Editing a nanobody against a LysM domain

The target, a LysM peptidoglycan-binding domain-containing protein from Saprospiraceae: MTHTPNREVTVTIADGNPTSKNSNAFQYHQIEKGDTLYNLSKKYNTSVDSIKTINNLGDEGIKIGQTIRIQ

The starting nanobody: DVQLVESGGGLVHPGGSLRLSCAASGRTSSIYAMGWFRQAPGKDREFVAAIEWRDGITYYADSVQGRFTISRDNDKNSVYLQMNSLKPEDTAVYYCAADTPQDYSLEDSDYEYWGRGTQVTVSS

The two are predicted to dock like this:
Amino acid sequence: MTHTPNREVTVTIADGNPTSKNSNAFQYHQIEKGDTLYNLSKKYNTSVDSIKTINNLGDEGIKIGQTIRIQ
Amino acid sequence: DVQLVESGGGLVHPGGSLRLSCAASGRTSSIYAMGWFRQAPGKDREFVAAIEWRDGITYYADSVQGRFTISRDNDKNSVYLQMNSLKPEDTAVYYCAADTPQDYSLEDSDYEYWGRGTQVTVSS
Repeated sequence: MTHTPNREVTVTIADGNPTSKNSNAFQYHQIEKGDTLYNLSKKYNTSVDSIKTINNLGDEGIKIGQTIRIQ
Repeated sequence: DVQLVESGGGLVHPGGSLRLSCAASGRTSSIYAMGWFRQAPGKDREFVAAIEWRDGITYYADSVQGRFTISRDNDKNSVYLQMNSLKPEDTAVYYCAADTPQDYSLEDSDYEYWGRGTQVTVSS
């Protein structure tokens, strides 16, 4: 009956973004000029292919200022 | 050493289209990304678009998304910028740039090789 707090943990800040260990929360990153999927994959310990799949990235490319989901 | 040569600039009416080309030559095996920057008179050079060489991922400035398309020709070490729905605000010298570091970025300070530029003018 009593359960963990019903609180959604959302991380939306690109720079200075604290790492979350909550596996139920999605992690997001706002694309800036210094970002590529390659360097983001290294920063978040994932892969370019994973990021492409999660975000359903197709032919449109990535816009600077776009928020993408990392996990 | 890498040399970049732009072509395809010109004068076009608002709403028109142009296709820019950039041919890379020399030691091109070290290229990880190629892109386009532009500089209008009295303004700072700004990022337009880039394409990763390994994965083909493309990146666009907010101001050109949906109107410009960057593509590449794997056989000729060339990139292209298809520019549609051109506006007077797109008037600038367009520079091709190439990046050699593995962890390249979209910042102009991180691109190692630059072309001489090609003029694009959008005017009535």

The site includes the target's helical residues Leu37, Tyr38, Asn39 and Lys52, plus two loop stretches, Lys33 to Thr36 and Asp59 to Ile64. Numbering is sequential along each chain rather than by an antibody scheme. All structures and binding effects here, however believable, are computed and not measured.

Each design is compared with the baseline, the best design so far. The starting nanobody has no reliable pose on the target, so its residues have no contacts to describe.

We begin with I57W, which swaps a branched side chain in CDR2 for a bulky aromatic one. The predicted effect is negative. The pose stays uncertain, leaving no contacts to explain why.

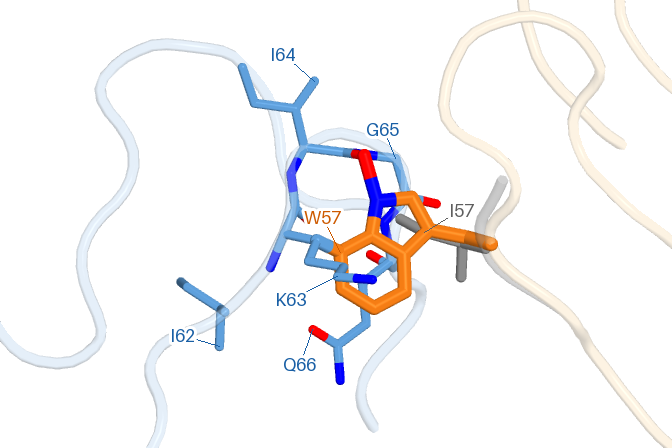
I57W near target residues Ile62 to Gln66, with the old binder laid onto the new pose, the old side chain gray, the new one orange and the target blue. Throughout, dashed lines are the polar contacts of just the one model drawn; the text goes by what most predictions agree on, which may be fewer bonds.

W53L+Q102E+Y111F shrinks a CDR2 aromatic, and in CDR3 adds a charge and removes a hydroxyl. This has a negative predicted effect, and again no dependable pose emerges.

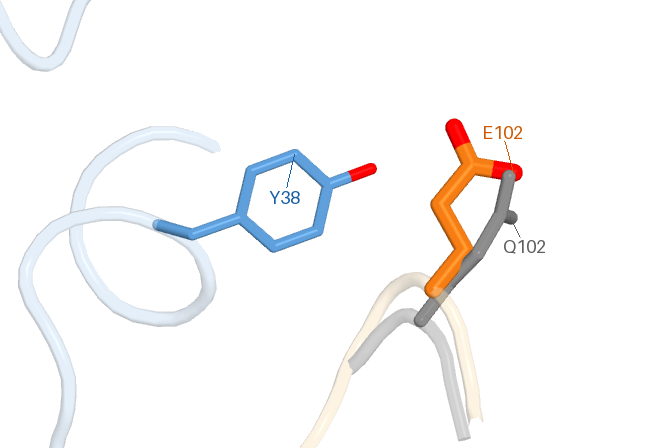
Q102E beside the target's Tyr38.

T58I+S105K+L106Y makes position 58 in CDR2 more hydrophobic and enlarges two CDR3 residues. The prediction is negative, with the binder's placement still unresolved.

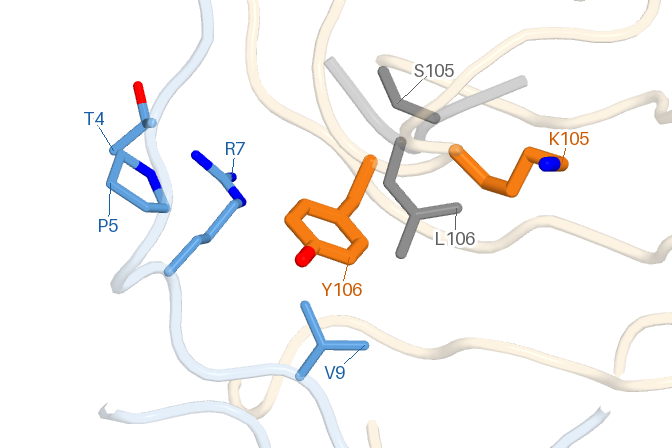
L106Y and S105K near the target's Thr4, Pro5, Arg7 and Val9, with the old binder laid onto the new pose.

L106Q alone trades that CDR3 leucine for a polar amide. Its predicted effect is negative. Leucine's hydrophobic surface may be useful, but there is no trustworthy structure to check.

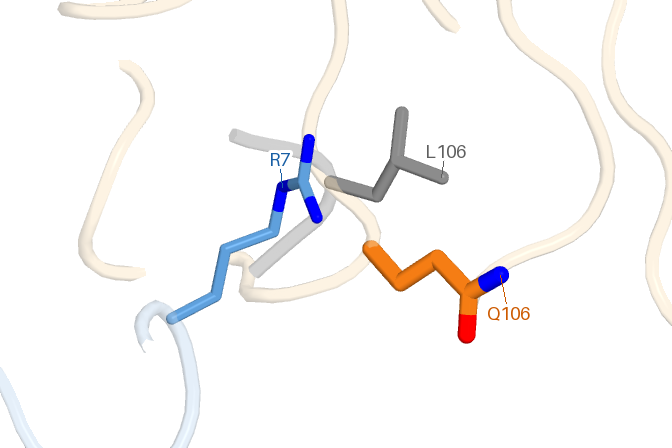
L106Q near the target's Arg7, with the old binder laid onto the new pose.

T58K+S105T+E112D puts a positive charge in CDR2 and makes two conservative CDR3 swaps. The predicted effect is positive, and this becomes the baseline. A credible pose appears: Lys58 forms a backbone-to-backbone hydrogen bond with the target's Ile62, Thr105 rests on the target's Gly34, and Asp112 makes no lasting contact. That hydrogen bond does not itself require lysine, and no single edit can take the credit.

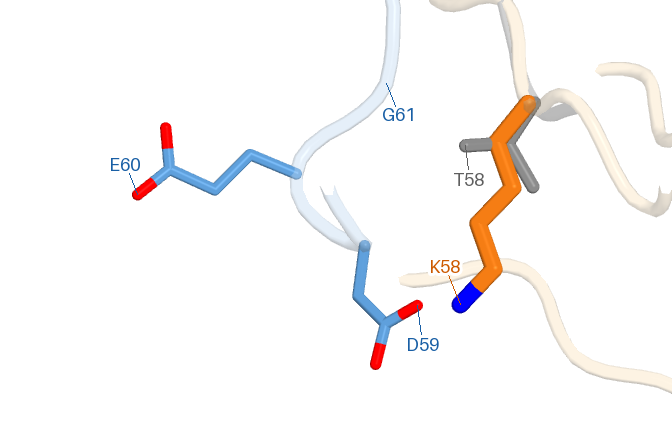
T58K beside the target's Asp59, Glu60 and Gly61.

Next is I57L+D99V+T100N. Ile57 lies against the target's Leu37 and Lys52, while Asp99 and Thr100 in CDR3 have no steady partner there. The predicted effect is strongly positive, and all three edits are kept. Leu57 still touches Leu37, and Val99 and Asn100 stay off the target. Salt bridges form from the binder's Asp55 to the target's Lys52 and from Lys58 to the target's Asp59, though Leu106 leaves the target's Thr36. The edits may together settle the loops so that existing charges pair up.

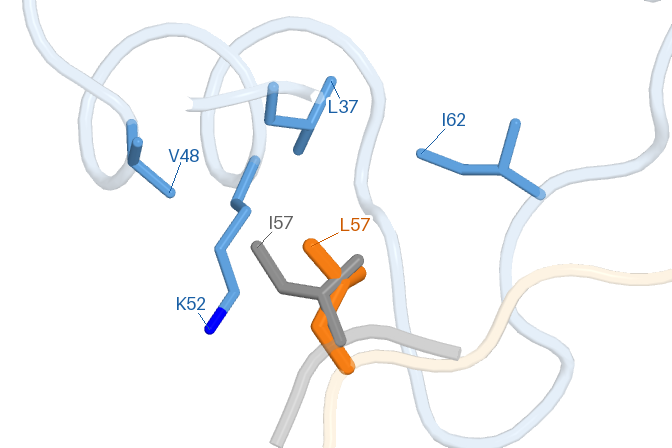
I57L among the target's Leu37, Val48, Lys52 and Ile62.

K58L+Y59P+Y104F changes three contact residues. Lys58 bonds to the target's Asp59 and Ile62, and Tyr104 leans on Thr36. Tyr59 packs against the target's Thr36 and Ile62 and hydrogen-bonds to the Leu37 backbone. The result is a large negative predicted effect, with no reliable pose. Leucine cannot form a salt bridge and proline lacks tyrosine's ring and hydroxyl, so several losses may add up.

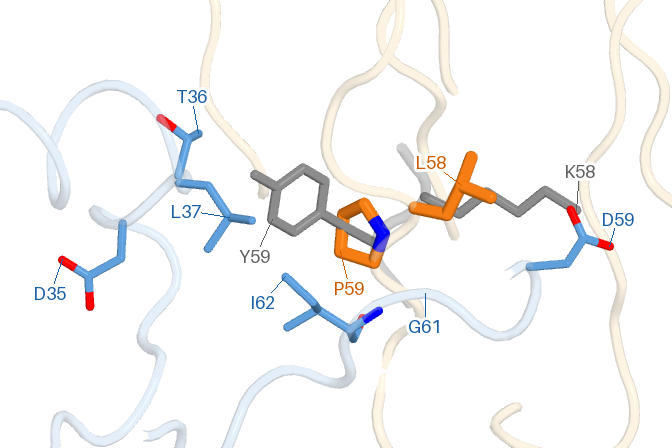
Y59P and K58L near the target's Thr36, Leu37, Asp59 and Ile62, with the variant laid onto the earlier pose.

Y59H+D103M+T105Q replaces the same tyrosine, along with Asp103, which touches the target's Tyr38, and Thr105, which sits on Gly34. Here the prediction is strongly negative and the pose becomes uncertain. Histidine may fall short of the backbone that tyrosine reaches, though either CDR3 edit could be responsible.

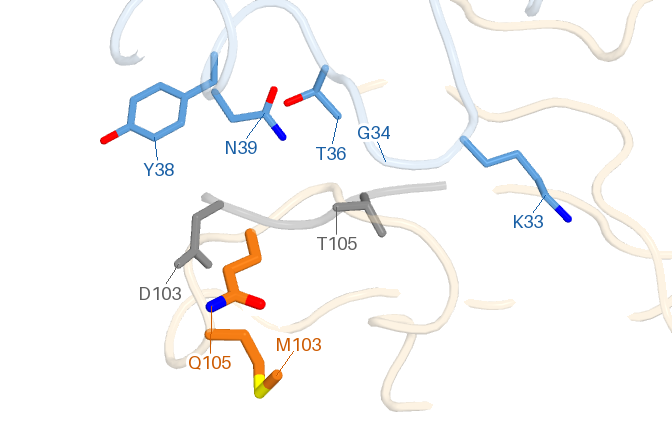
T105Q and D103M near the target's Gly34, Thr36 and Tyr38, with the variant laid onto the earlier pose.

Y104P changes only the tyrosine lying against the target's Thr36. The predicted effect is large and negative, and no convincing pose remains. Proline removes the aromatic ring and the backbone NH while constraining the loop, any of which could unseat CDR3.

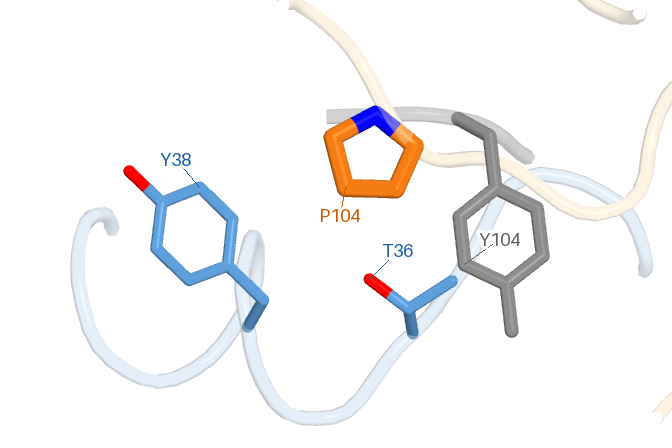
Y104P beside the target's Thr36 and Tyr38.

Q102P puts proline two places earlier, where glutamine touches the target's Tyr38. The predicted effect is neutral, so the baseline stands. Pro102 also packs against Tyr38, suggesting that its ring is an adequate substitute for glutamine there.

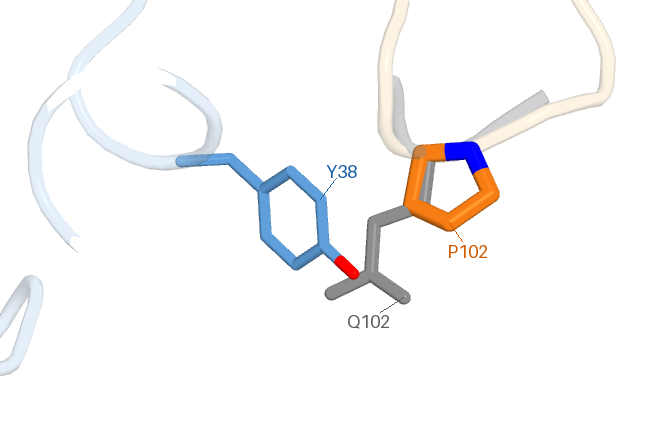
Q102P beside the target's Tyr38.

D55E+D103R+Y104R lengthens the acid paired with the target's Lys52 and puts arginines at the positions touching Tyr38 and Thr36. The predicted effect is sharply negative. Glu55 keeps its salt bridge, but Arg103 loses steady contact. Arg104 packs on the target's Tyr38 and bonds to Thr36 through its backbone, and Leu106 gains contacts with Gly34 and Thr36. Meanwhile Lys58 loses its salt bridge, and Gln102 and Thr105 lose their packing. CDR3 seems to shift, and its new contacts apparently do not repay the losses.

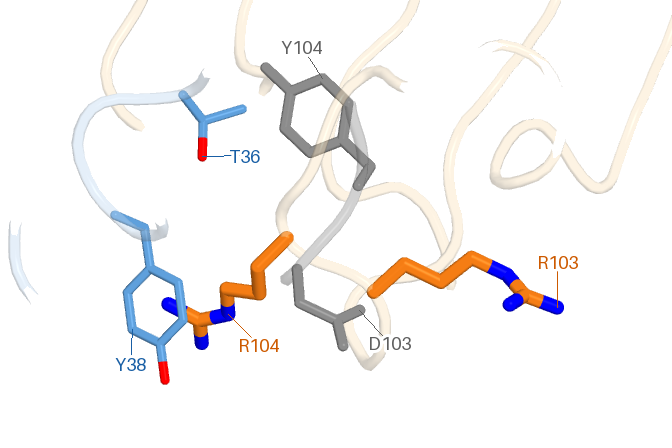
Y104R and D103R beside the target's Thr36 and Tyr38.

L57Y+Y59N+D103N alters the leucine on the target's Leu37, the tyrosine spanning Thr36 and Ile62, and the aspartate on Tyr38. A strongly negative predicted effect follows, without a dependable pose. Crowding at 57 and lost reach at 59 are both plausible, but the edits cannot be separated.

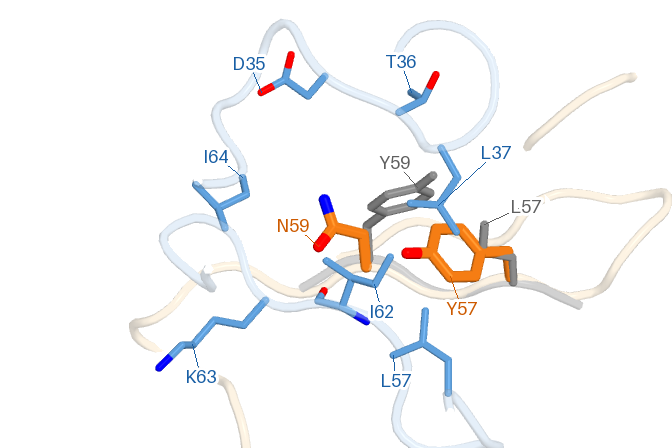
L57Y and Y59N near the target's Thr36, Leu37 and Ile62, with the variant laid onto the earlier pose.

L57D places an acid where leucine meets the target's Leu37, close to Lys52. Its predicted effect is strongly negative. Asp57 forms a salt bridge with Lys52, but Asp55 loses its own and the Leu37 packing disappears. The binder appears to give up a hydrophobic contact merely to move a charge pair.

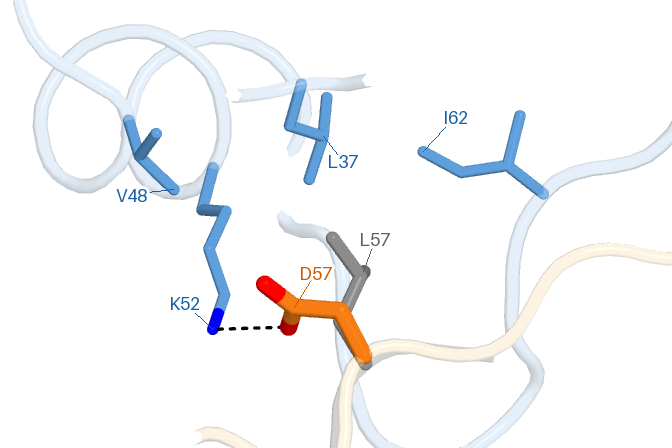
L57D among the target's Leu37, Val48, Lys52 and Ile62.

P101S replaces a CDR3 proline that has no steady contact with the target. The predicted effect is positive, and the edit joins the baseline. Ser101 makes no lasting contact either, so direct interactions do not explain the gain. A freer backbone may help its neighbors settle.

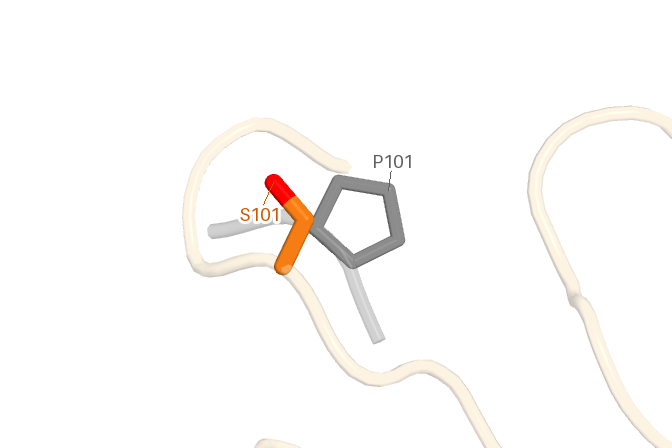
P101S, with no target residue close enough to draw.

E107R reverses the charge of a CDR3 residue resting against the target's Lys33. The prediction is essentially unchanged, and Glu107 stays. Arginine packs against the same lysine, so the contact probably depends more on side-chain carbons than on charge.

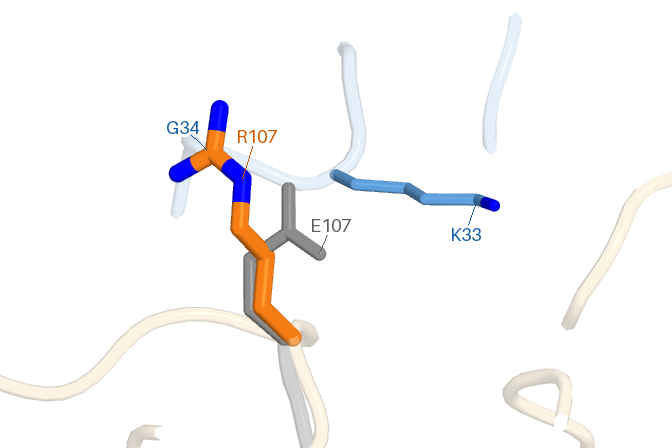
E107R beside the target's Lys33 and Gly34.

Now consider L57I+Y104F+L106H. In the current baseline, Leu57 touches the target's Leu37 and Lys52, and Tyr104 both packs on Thr36 and bonds to it through its backbone. Leu106 lies against the target's Lys33 and Ile64 and pairs backbones with Lys33. The predicted effect is strongly negative, and the pose is no longer reliable. Polar histidine may suit Ile64 poorly, though the other swaps could also contribute.

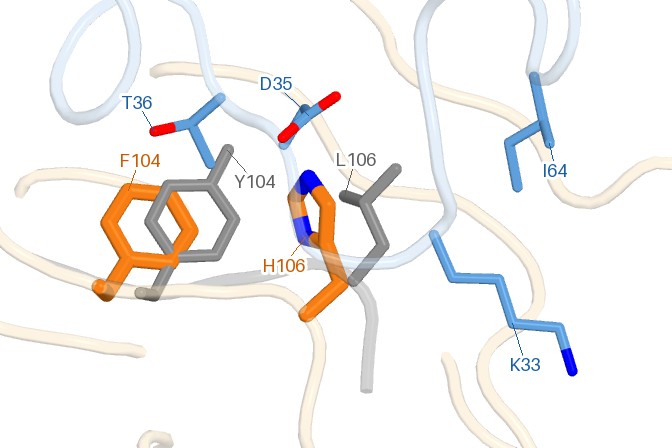
L106H and Y104F near the target's Lys33, Asp35, Thr36 and Ile64.

L57A+D103Y+Y104F trims the leucine on the target's Leu37 and Lys52, enlarges the residue on Tyr38, and removes the hydroxyl from the tyrosine on Thr36. This carries a large negative predicted effect and leaves the placement uncertain. Alanine probably offers Leu37 too little surface. Every design containing Y104F fares badly, but that edit is never tested alone.

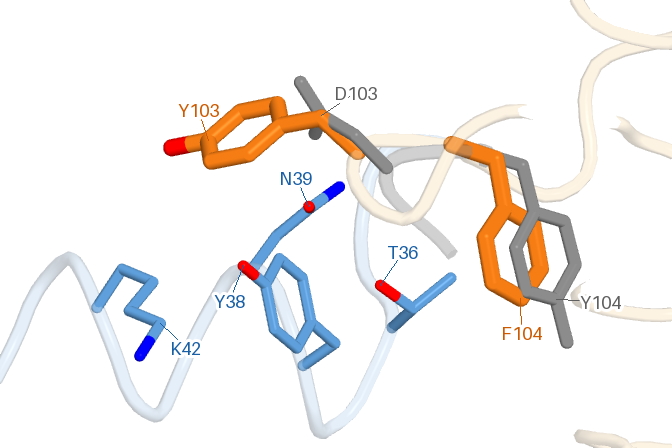
Y104F and D103Y near the target's Thr36, Tyr38, Asn39 and Lys42.

The best design carries I57L+T58K+D99V+T100N+P101S+S105T+E112D. It has a confidently modelled interface and is predicted to bind far better than the start.

Its sequence: DVQLVESGGGLVHPGGSLRLSCAASGRTSSIYAMGWFRQAPGKDREFVAAIEWRDGLKYYADSVQGRFTISRDNDKNSVYLQMNSLKPEDTAVYYCAAVNSQDYTLEDSDYDYWGRGTQVTVSS

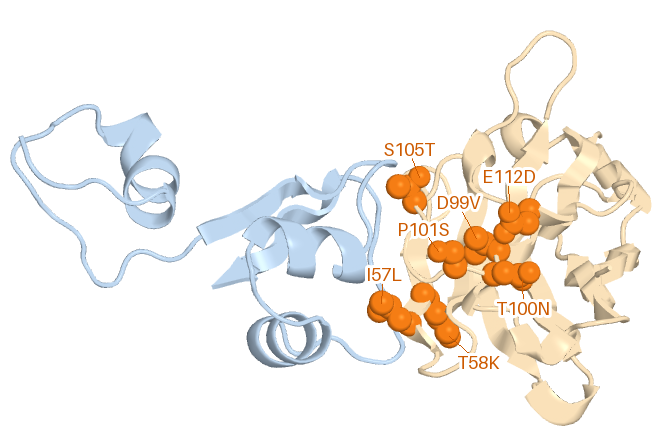
The final complex, with the target pale blue, the binder pale orange and side chains that differ from the start as orange spheres.

For this target, the predictions favor a CDR2 that combines hydrophobic packing with complementary charges: Leu57 against the target's Leu37, Asp55 paired with Lys52, and Lys58 paired with Asp59. Tyr59 adds a ring against the target's Thr36 and Ile62 and a hydroxyl that reaches the Leu37 backbone. The framework helps too. Tyr60 pairs backbones with the target's Ile62 and Ile64, Phe47 packs on Ile64, and Asp62 and Gln65 meet Lys63, although none of these framework residues is varied here.

In CDR3, the predictions favor Asp103 on the target's Tyr38, Tyr104 on Thr36, a compact Thr105 on Gly34 and a hydrophobic Leu106 against Lys33 and Ile64. Serine is preferred to proline at 101, while 102 tolerates proline and 107 accepts either charge. The clearest things to avoid are aspartate at 57 and proline at 104. Replacing Tyr59 or Asp103 also looks risky, though that evidence comes only from combined edits.